The binder covers a mixed face of the target, where a sheet of strands runs beside helices. It offers aromatic and aliphatic side chains among many small polar ones, serines and threonines especially. The target is a phage tail assembly chaperone protein from an uncultured Caudovirales phage; the binder is an antibody Fv, with heavy chain HC and light chain LC.

Target: MITWKITQCDRLTADGFITTAHWTATAVDENYVASIYSTCSFAEGVLSIPYDEVTEQDVLNWCWASGVDKDTTESALAAQIELQKNPVQATGVPWSN

Starting HC and LC: VH: EVQLVESGGGLVQPGGSLRLSCAASEFTFSNYYMSWVRQAPGKGLEWVSVIDRDGTTYYADSVKGRFTISRDNSKNTLYLQMNSLRAEDTGVYYCAREYSNGLDYWGQGTLVTVSS VL: DIQMTQSPSSLSASVGDRVTITCQASQDVLKYLNWYQQKPGKAPKLLIFDANKLQTGVPSRFSASGSGTDFTFTISSLQPEDIATYYCHQSFSVYETFGQGTRLEIK

Folding the sequences together gives this model.
């Protein structure tokens, strides 16, 4: 299951235009967790929604339309979970306590 | 301007413990992921640990079970409790802030020397 | 862990030269690849994040490109103050990793 969140919006104080959204995407499977935190910037423009009326889903939709590839990100998170479950490399020494 | 100041480094024997602190100022500390990165003398950078905004923690395999990252948002302070120290833990420990997937501000570092 | 391999490990160039450093990830990191400069005795400084985005205040002679597993960092015209060690860093996974570094010297 992959959960997307908007954790912060940076805005212009003059009109409330959101210039940058901070987002996370987290995959959880049993005790295995894969998570990514990044930002998405928006080009200058006129807001169609007043800042006080913007929802989390609105901002996520804008991120997904503005260069954050939802499907690729979710596939990469799932692959990271699979590597945690079935690692192909390990480190250590056979004589450690 | 963002400031990160590490403290708590020093000389310690193998098996010993140290607690590092990182005092943060000039930004809203609670809004940011915070990381520890170390560098052995003459060597490259090694990521150690990260703590997210909600207190969830992640560790490099080399320190898992021995080190504990924590934060106190009321004091704008990041911590690294280091237990069962080994010679290979010797190095400069940097506190860093994560922004847009990069570590955009770093402290000056604090030296940890583990030597018998 | 995602292994990050930089090439070359060291390099010498003259002022004004174009310098290229590469970084290869052991698995797909999308565009979540960052570049740092570390001068002797100093903390690292973020130069580039998200594979190709210049951090504020970083000179335009620095650039980078790539996605997936293969990334390139370029200094278009080397300056004397660019003597440093350069690191790539993947932050796609919460288990972050750095390349081993590239030491850059001026001839």
């Amino acid at each position: 299951m992959i959960t997307w969140k908007i954790t912060q919006c940076d805005r212009l104080t003059a009109d409330g235009f959101i210039t940058t959204a901070h987002w996370t995407a987290t995959a959880v499977d049993e005790n295995y967790v894969a998570s990514i935190y990044s930002t998405c910037s928006f080009a200058e423009g006129v807001l169609s929604i007043p800042y006080d009326e913007v929802t989390e889903q609105d901002v996520l939709n804008w991120c997904w339309a503005s260069g954050v590839d939802k499907d690729t990100t979710e596939s990469a998170l799932a692959a990271q979970i699979e590597l945690q479950k079935n690692p192909v490399q390990a480190t250590g020494v056979p004589w450690s306590n | 301007e963002v400031q990160l100041v590490e403290s708590g480094g020093g000389l310690v024997q193998p098996g010993g413990s140290l607690r590092l602190s990182c005092a943060a100022s000039e930004f809203t500390f609670s809004n940011y992921y915070m990381s520890w990165v170390r560098q052995a003398p003459g060597k490259g950078l090694e990521w150690v640990s990260v703590i997210d905004r909600d207190g969830t923690t992640y560790y490099a395999d080399s320190v898992k079970g021995r080190f504990t990252i924590s934060r106190d948002n009321s004091k704008n302070t990041l911590y690294l409790q280091m237990n069962s120290l080994r010679a290979e833990d010797t190095g400069v420990y940097y506190c860093a802030r994560e922004y847009s997937n990069g570590l955009d501000y770093w402290g000056q570092g604090t030296l940890v020397t583990v030597s018998s | 862990d995602i292994q990050m391999t930089q090439s070359p490990s060291s390099l010498s160039a003259s002022v004004g030269d174009r310098v290229t450093i590469t970084c290869q990830a052991s698995q797909d990191v999308l565009k979540y690849l960052n570049w740092y400069q570390q001068k002797p005795g100093k903390a690292p400084k973020l130069l580039i994040f998200d594979a190709n985005k210049l951090q504020t205040g970083v000179p335009s002679r620095f650039s980078a490109s790539g996605s997936g597993t293969d990334f390139t960092f370029t200094i278009s015209s080397l300056q004397p103050e660019d003597i440093a060690t350069y690191y790539c860093h993947q932050s796609f996974s919460v288990y972050e990793t750095f390349g081993q570094g590239t030491r850059l010297e001026i001839k």

Residues are numbered sequentially along each chain. The structures and the changes in binding described here were all computed by a structure prediction model; nothing was measured in a laboratory.

The first design carried the LC substitution E96M, in CDR-L3. It brought a large predicted gain and became the incumbent. The starting Fv had no reliably placed complex, so there were no earlier contacts to compare, and M96 itself made no lasting contact with the target. The contacts therefore don't explain the result. Removing a negative charge may have helped, but that is only an inference.

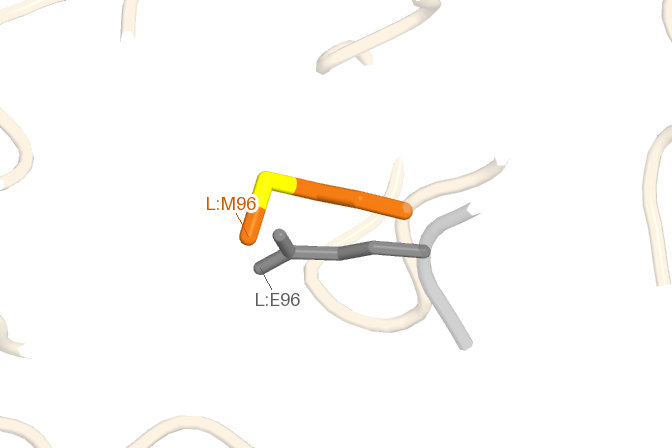
LC E96M, with the old side chain in gray and the new one in orange; no target residue, which would be blue, is close enough to be drawn. Dashes in these pictures mark polar contacts in a single prediction; the text follows the consensus of the predictions, so the two can differ.

The second design paired two LC substitutions, L30D in CDR-L1 and F92I in CDR-L3. The result was a large predicted loss, and the incumbent stayed. In the incumbent, L30 lay against target T72 and T73, while F92 sat on I36, A76 and L77. The pair left no trustworthy placement. A charge replacing a greasy side chain at L30 may have hurt, as may the loss of the aromatic ring at F92, but the two effects cannot be separated.

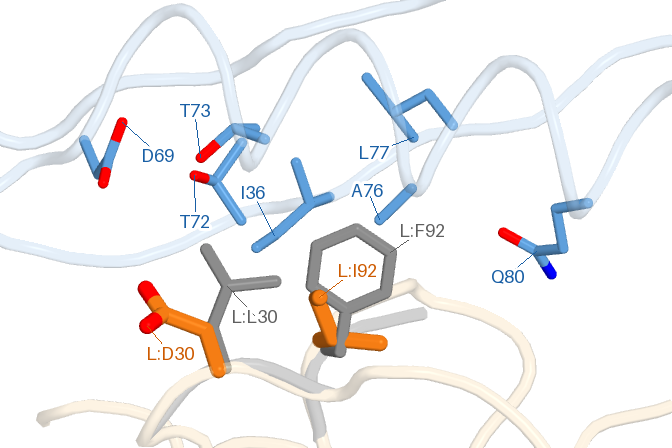
LC L30D and F92I laid onto the earlier design's pose, near target I36, T72, T73, A76 and L77.

Next came LC Y32S, in CDR-L1. A large predicted loss followed, so this change was dropped. Y32 had nestled against target W23, I36 and S38, and with serine the model no longer settled on a binding mode. Serine is probably too small to fill the space of a tyrosine.

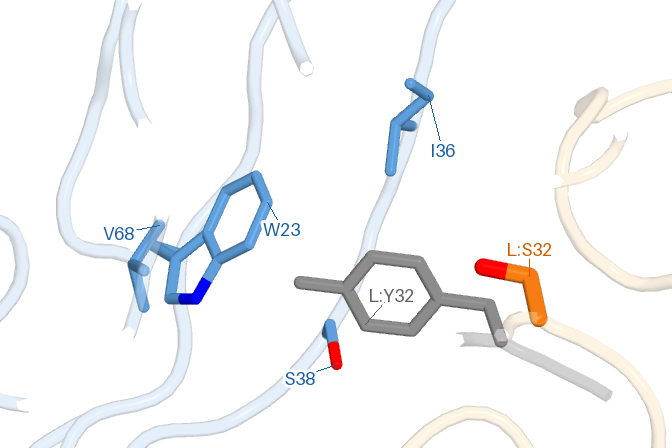
LC Y32S, with target W23, I36, S38 and V68.

The fourth design joined HC N101D, in CDR-H3, to LC Y95F, in CDR-L3. It gave a plain predicted gain and replaced the incumbent. D101 kept the hydrogen bond that N101 had made to target S38, and F95, like Y95, only grazed V33. Since the listed contacts were unchanged, they don't account for the gain, and neither substitution can claim it alone.

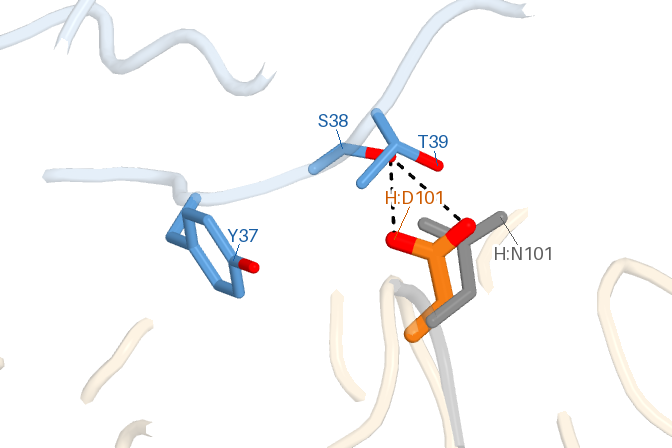
HC N101D, with target Y37, S38 and T39.

The same two positions changed again in the fifth design, as HC D101Y and LC F95I. This time the prediction was a large loss, and D101 and F95 were retained. The incumbent's D101 hydrogen bond to target S38 and F95's light touch on V33 could no longer be traced in any dependable complex. Tyrosine is much bulkier than aspartate and lacks its charge, which may have contributed, though F95I changed alongside it.

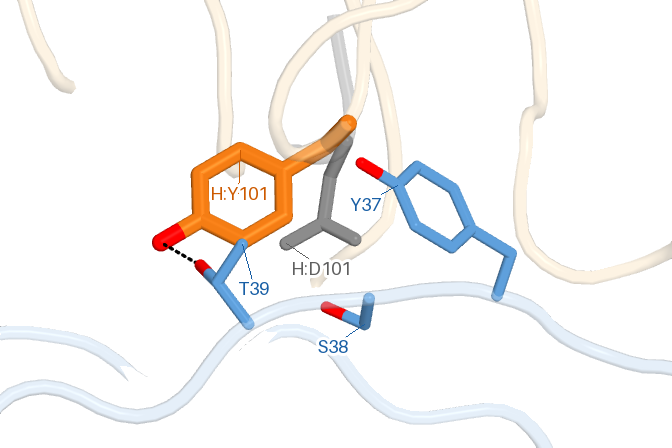
HC D101Y, with target Y37, S38 and T39.

HC S100H, in CDR-H3, was then combined with LC L30Y, in CDR-L1. Together they produced a large predicted loss, and the incumbent held. S100 had hydrogen-bonded to target T39 and rested against it, while L30 had sat on T72. Neither contact survived in a credible placement. Both new side chains are larger than the old ones, so crowding is a possible cause, but the pair doesn't show which one mattered.

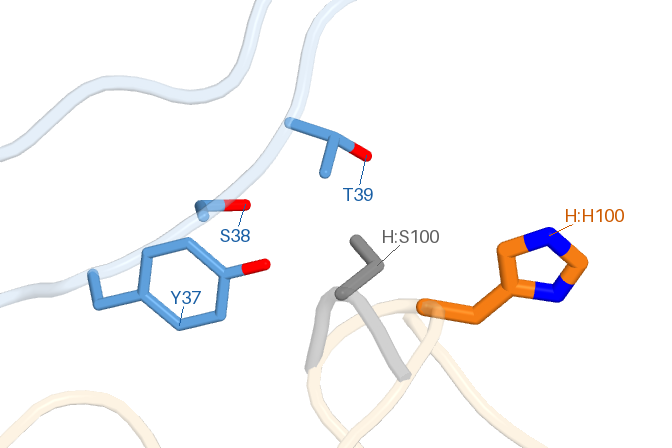
HC S100H laid onto the earlier design's pose, with target Y37, S38 and T39.

HC R53G, in CDR-H2, was tested by itself. It cost a plain predicted loss, smaller than the collapses before it, and R53 was kept. R53 had hydrogen-bonded to target T7. Glycine has no side chain to replace that bond, and no lasting contact remained at the position, which probably explains the loss.

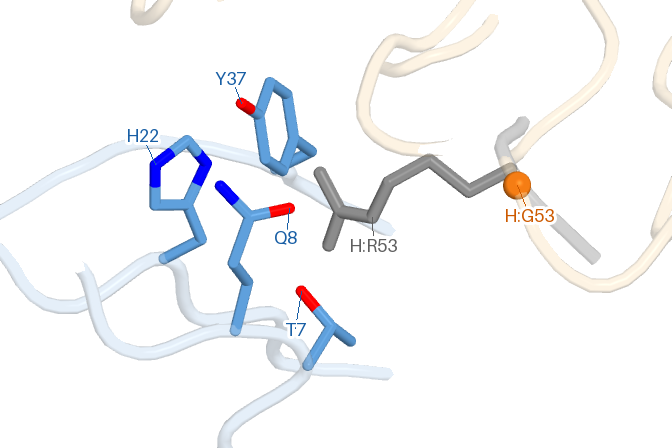
HC R53G, with target T7, Q8, H22 and Y37.

LC V94Y, in CDR-L3, was the next substitution. The outcome was a large predicted loss, leaving the incumbent in place. V94 had joined its backbone to the backbone of target S35 by a hydrogen bond, and its side chain had lain against S35 and I36. With tyrosine, no convincing complex emerged. The likeliest reason is size: valine is compact, and a much larger ring may not fit there.

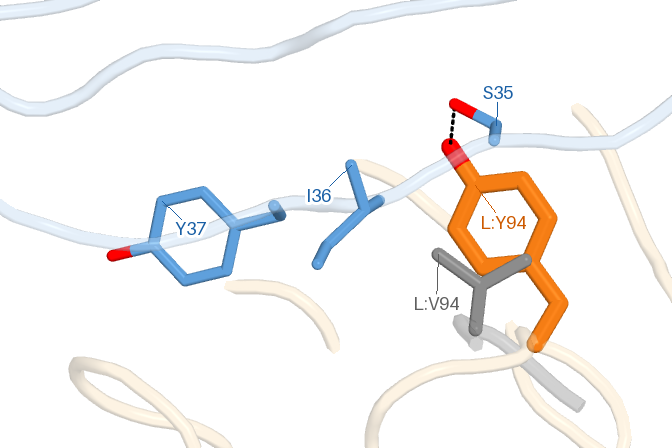
LC V94Y, with target S35, I36 and Y37.

LC Y32 was revisited as Y32V. Again there was a large predicted loss, and the tyrosine stayed. In the current incumbent Y32 lay against target I36, and the valine version had no well-defined binding mode in which to do so. Valine is greasy, but it is smaller than tyrosine and has neither ring nor hydroxyl, so being hydrophobic was apparently not enough here.

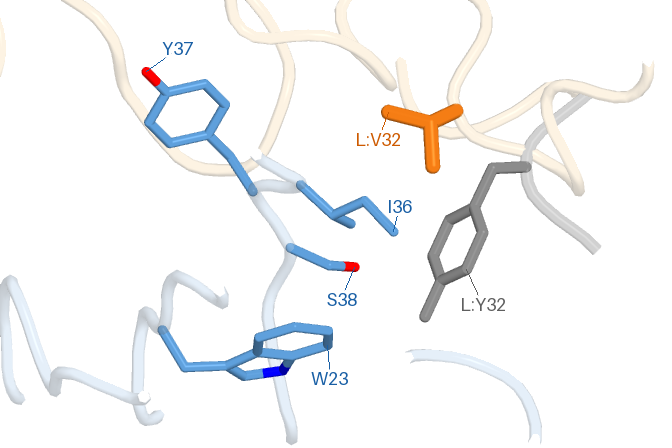
LC Y32V, with target W23, I36, Y37 and S38.

HC Y58K, in CDR-H2, followed. It too was a large predicted loss and was not carried forward. Y58 had made only slight contact with target V33 and S35, and K58 made none that lasted. Meanwhile HC R53 gained a hydrogen bond to the backbone of T7 and leaned on that residue, yet this did not rescue the design. Trading an aromatic ring for a flexible, charged chain may be to blame, although such a faint contact hardly explains so large a drop.

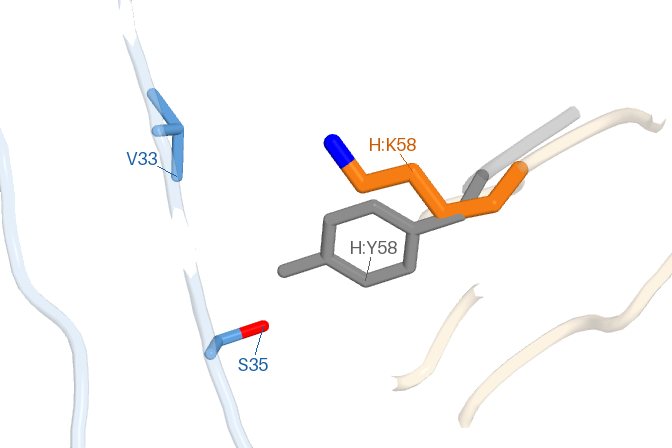
HC Y58K, with target V33 and S35.

The eleventh design brought together HC E98D, in CDR-H3, and LC Y32F, in CDR-L1. A large predicted loss resulted, and both original residues remained. E98 had sat against target Y37, and Y32 against I36; neither contact could be assigned once the complex became uncertain. E98D keeps the charge on a shorter side chain, while Y32F keeps the ring and drops the hydroxyl. This pair alone could not show which change did the damage.

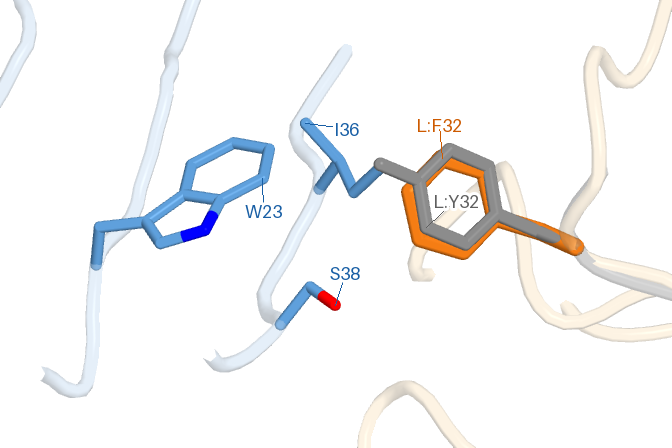
LC Y32F, from the design that also carried HC E98D, laid onto the earlier design's pose with target W23, I36 and S38.

LC F92Y, in CDR-L3, added just a hydroxyl to an aromatic ring. Even so, it meant a large predicted loss, and F92 was retained. F92 had been buried against target I36, A76, L77 and Q80, and the tyrosine version gave no pose worth trusting. An added polar group is probably unwelcome among these largely hydrophobic neighbours.

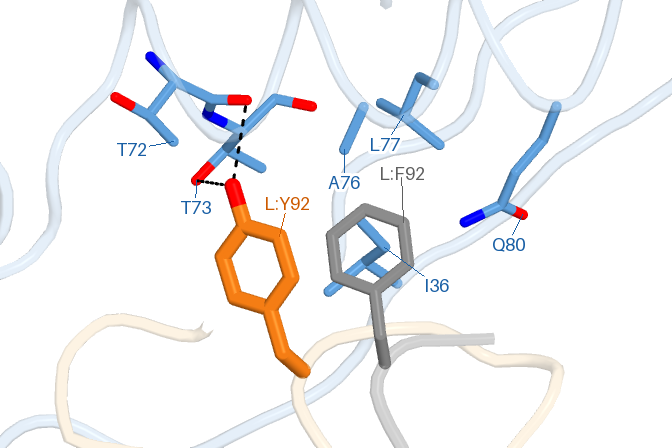
LC F92Y, with target I36, T72, T73, A76, L77 and Q80.

HC Y33F, in CDR-H1, was paired with LC S93G, in CDR-L3. The prediction was a large loss, so the incumbent was unchanged. F33 still lay on target Y37, as Y33 had, and reached T24 as well. S93 had hydrogen-bonded to Q80; G93 instead formed a backbone-to-backbone hydrogen bond with S35. Elsewhere HC S100 gained a hydrogen bond to S38 while D101 lost its own. Both substitutions removed a hydroxyl, which may have mattered, but their shares cannot be divided.

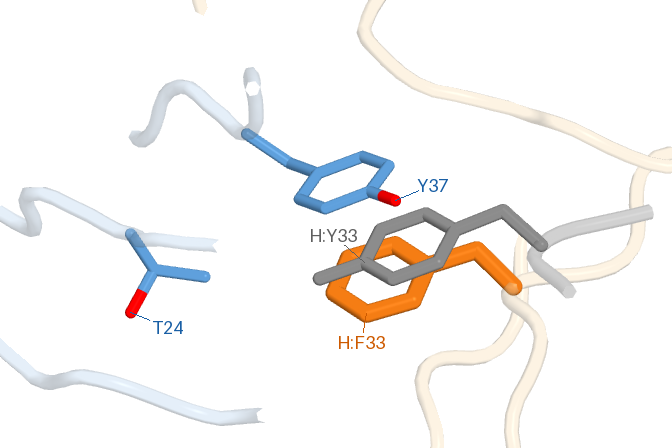
HC Y33F, with target T24 and Y37.

HC Y58H put a different ring at the CDR-H2 position already tried with lysine. It also gave a large predicted loss, and Y58 stayed. The tyrosine's light contact with target V33 and S35 disappeared, and H58 found no stable partner. Histidine is smaller and more polar than tyrosine, which may be why it could not stand in, though the contacts again seem too slight to tell the whole story.

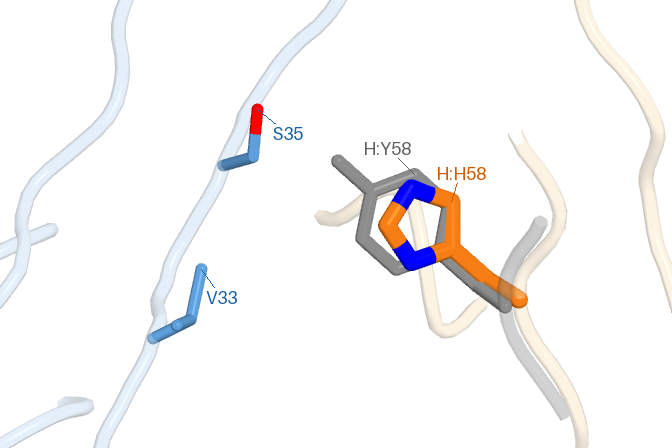
HC Y58H, with target V33 and S35.

LC F92N replaced the same CDR-L3 phenylalanine with a small polar side chain. This was another large predicted loss, and the incumbent kept F92. The ring's contacts with target I36, A76, L77 and Q80 had no counterpart in a believable complex. Asparagine has neither the bulk nor the greasy character of phenylalanine, a likely reason for the failure.

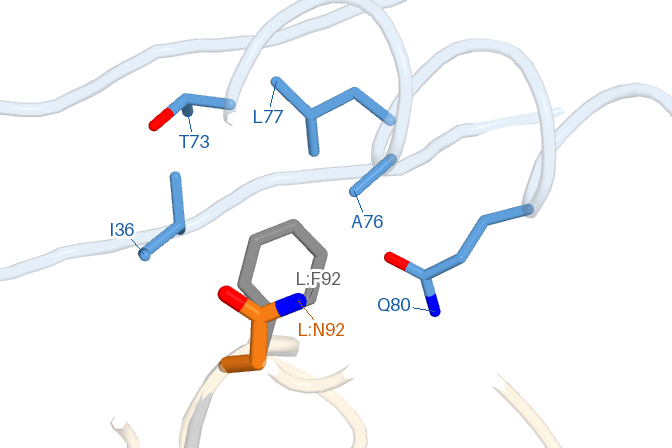
LC F92N laid onto the earlier design's pose, with target I36, T73, A76, L77 and Q80.

LC Y32F was now tried without a partner. By itself it caused a large predicted loss, and Y32 was kept. The tyrosine had rested on target I36; the phenylalanine version had no secure placement. Only the hydroxyl differs, so that group seems to matter, although no hydrogen bond from it to the target was seen. The result also shows that Y32F was enough to spoil the earlier pair, leaving E98D unjudged.

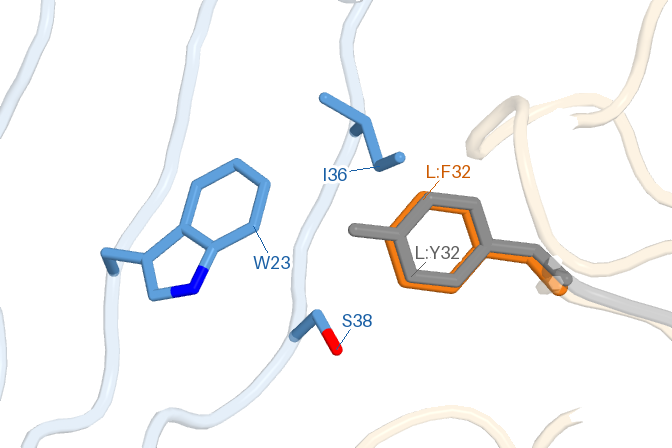
LC Y32F as a single substitution, with target W23, I36 and S38.

HC E98K, in CDR-H3, reversed a charge. It earned a plain predicted gain and became the new incumbent. K98 touched target Y37 more lightly than E98 had, so its own contact doesn't explain the improvement. Nearby, HC S100 gained hydrogen bonds to S38 and to the backbone of T39. The charge change may have favoured that arrangement, but this is an inference.

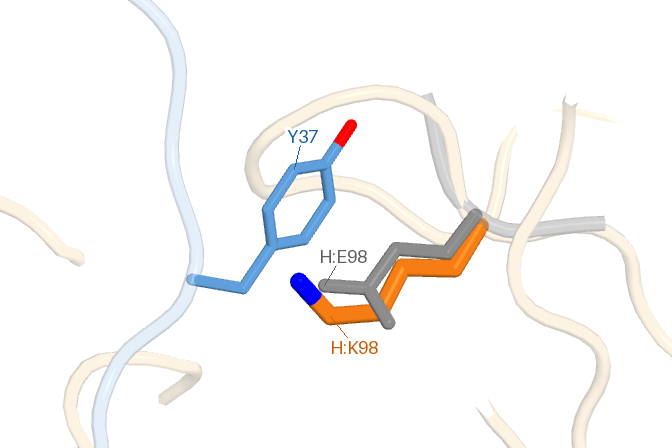
HC E98K, with target Y37.

That design was the best overall, with a large predicted gain over the start and a confidently modelled interface. It carries HC N101D and E98K with LC E96M and Y95F.

Final HC and LC: VH: EVQLVESGGGLVQPGGSLRLSCAASEFTFSNYYMSWVRQAPGKGLEWVSVIDRDGTTYYADSVKGRFTISRDNSKNTLYLQMNSLRAEDTGVYYCARKYSDGLDYWGQGTLVTVSS VL: DIQMTQSPSSLSASVGDRVTITCQASQDVLKYLNWYQQKPGKAPKLLIFDANKLQTGVPSRFSASGSGTDFTFTISSLQPEDIATYYCHQSFSVFMTFGQGTRLEIK

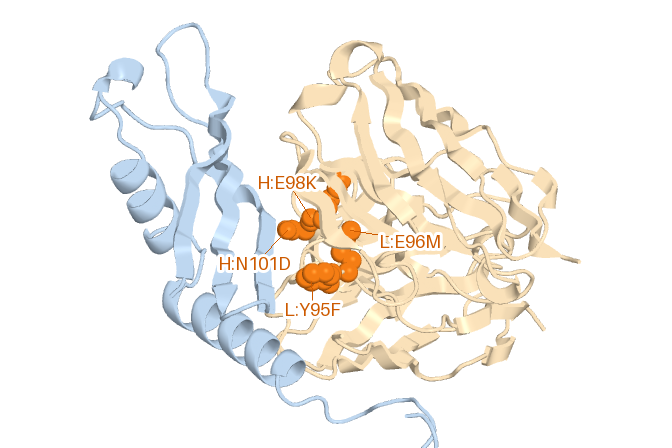
The whole final complex, with the target in pale blue, the binder in pale orange, and the side chains that differ from the start as orange spheres.

For this target, the predictions favor an LC centred on two aromatic residues. Position 92 wants phenylalanine, against I36, A76 and L77: tyrosine and asparagine each failed alone, and isoleucine failed in a pair. Position 32 wants tyrosine, against I36; serine, valine and phenylalanine all failed, so both ring and hydroxyl appear to count. At position 94, compact valine suits S35 and I36, and tyrosine is best avoided. Leucine at 30, beside T72 and T73, and serine at 93, bonded to Q80, look worth keeping, though their replacements were tested only in pairs.

On HC, R53 should be kept for its hydrogen bond to T7, and Y58 should stay tyrosine, since lysine and histidine both failed despite its weak contact. Small S100 and acidic D101 suit the polar S38 and T39 stretch, with bulk there a suspected but unproven hazard. Y33 rests on Y37, and its replacement by phenylalanine was never isolated. Lysine at HC 98 and methionine at LC 96 were each favored over glutamate, while phenylalanine at LC 95 shares its credit with D101. Above all, the predictions warn against placing polar groups at LC 92, or trimming the tyrosine at LC 32.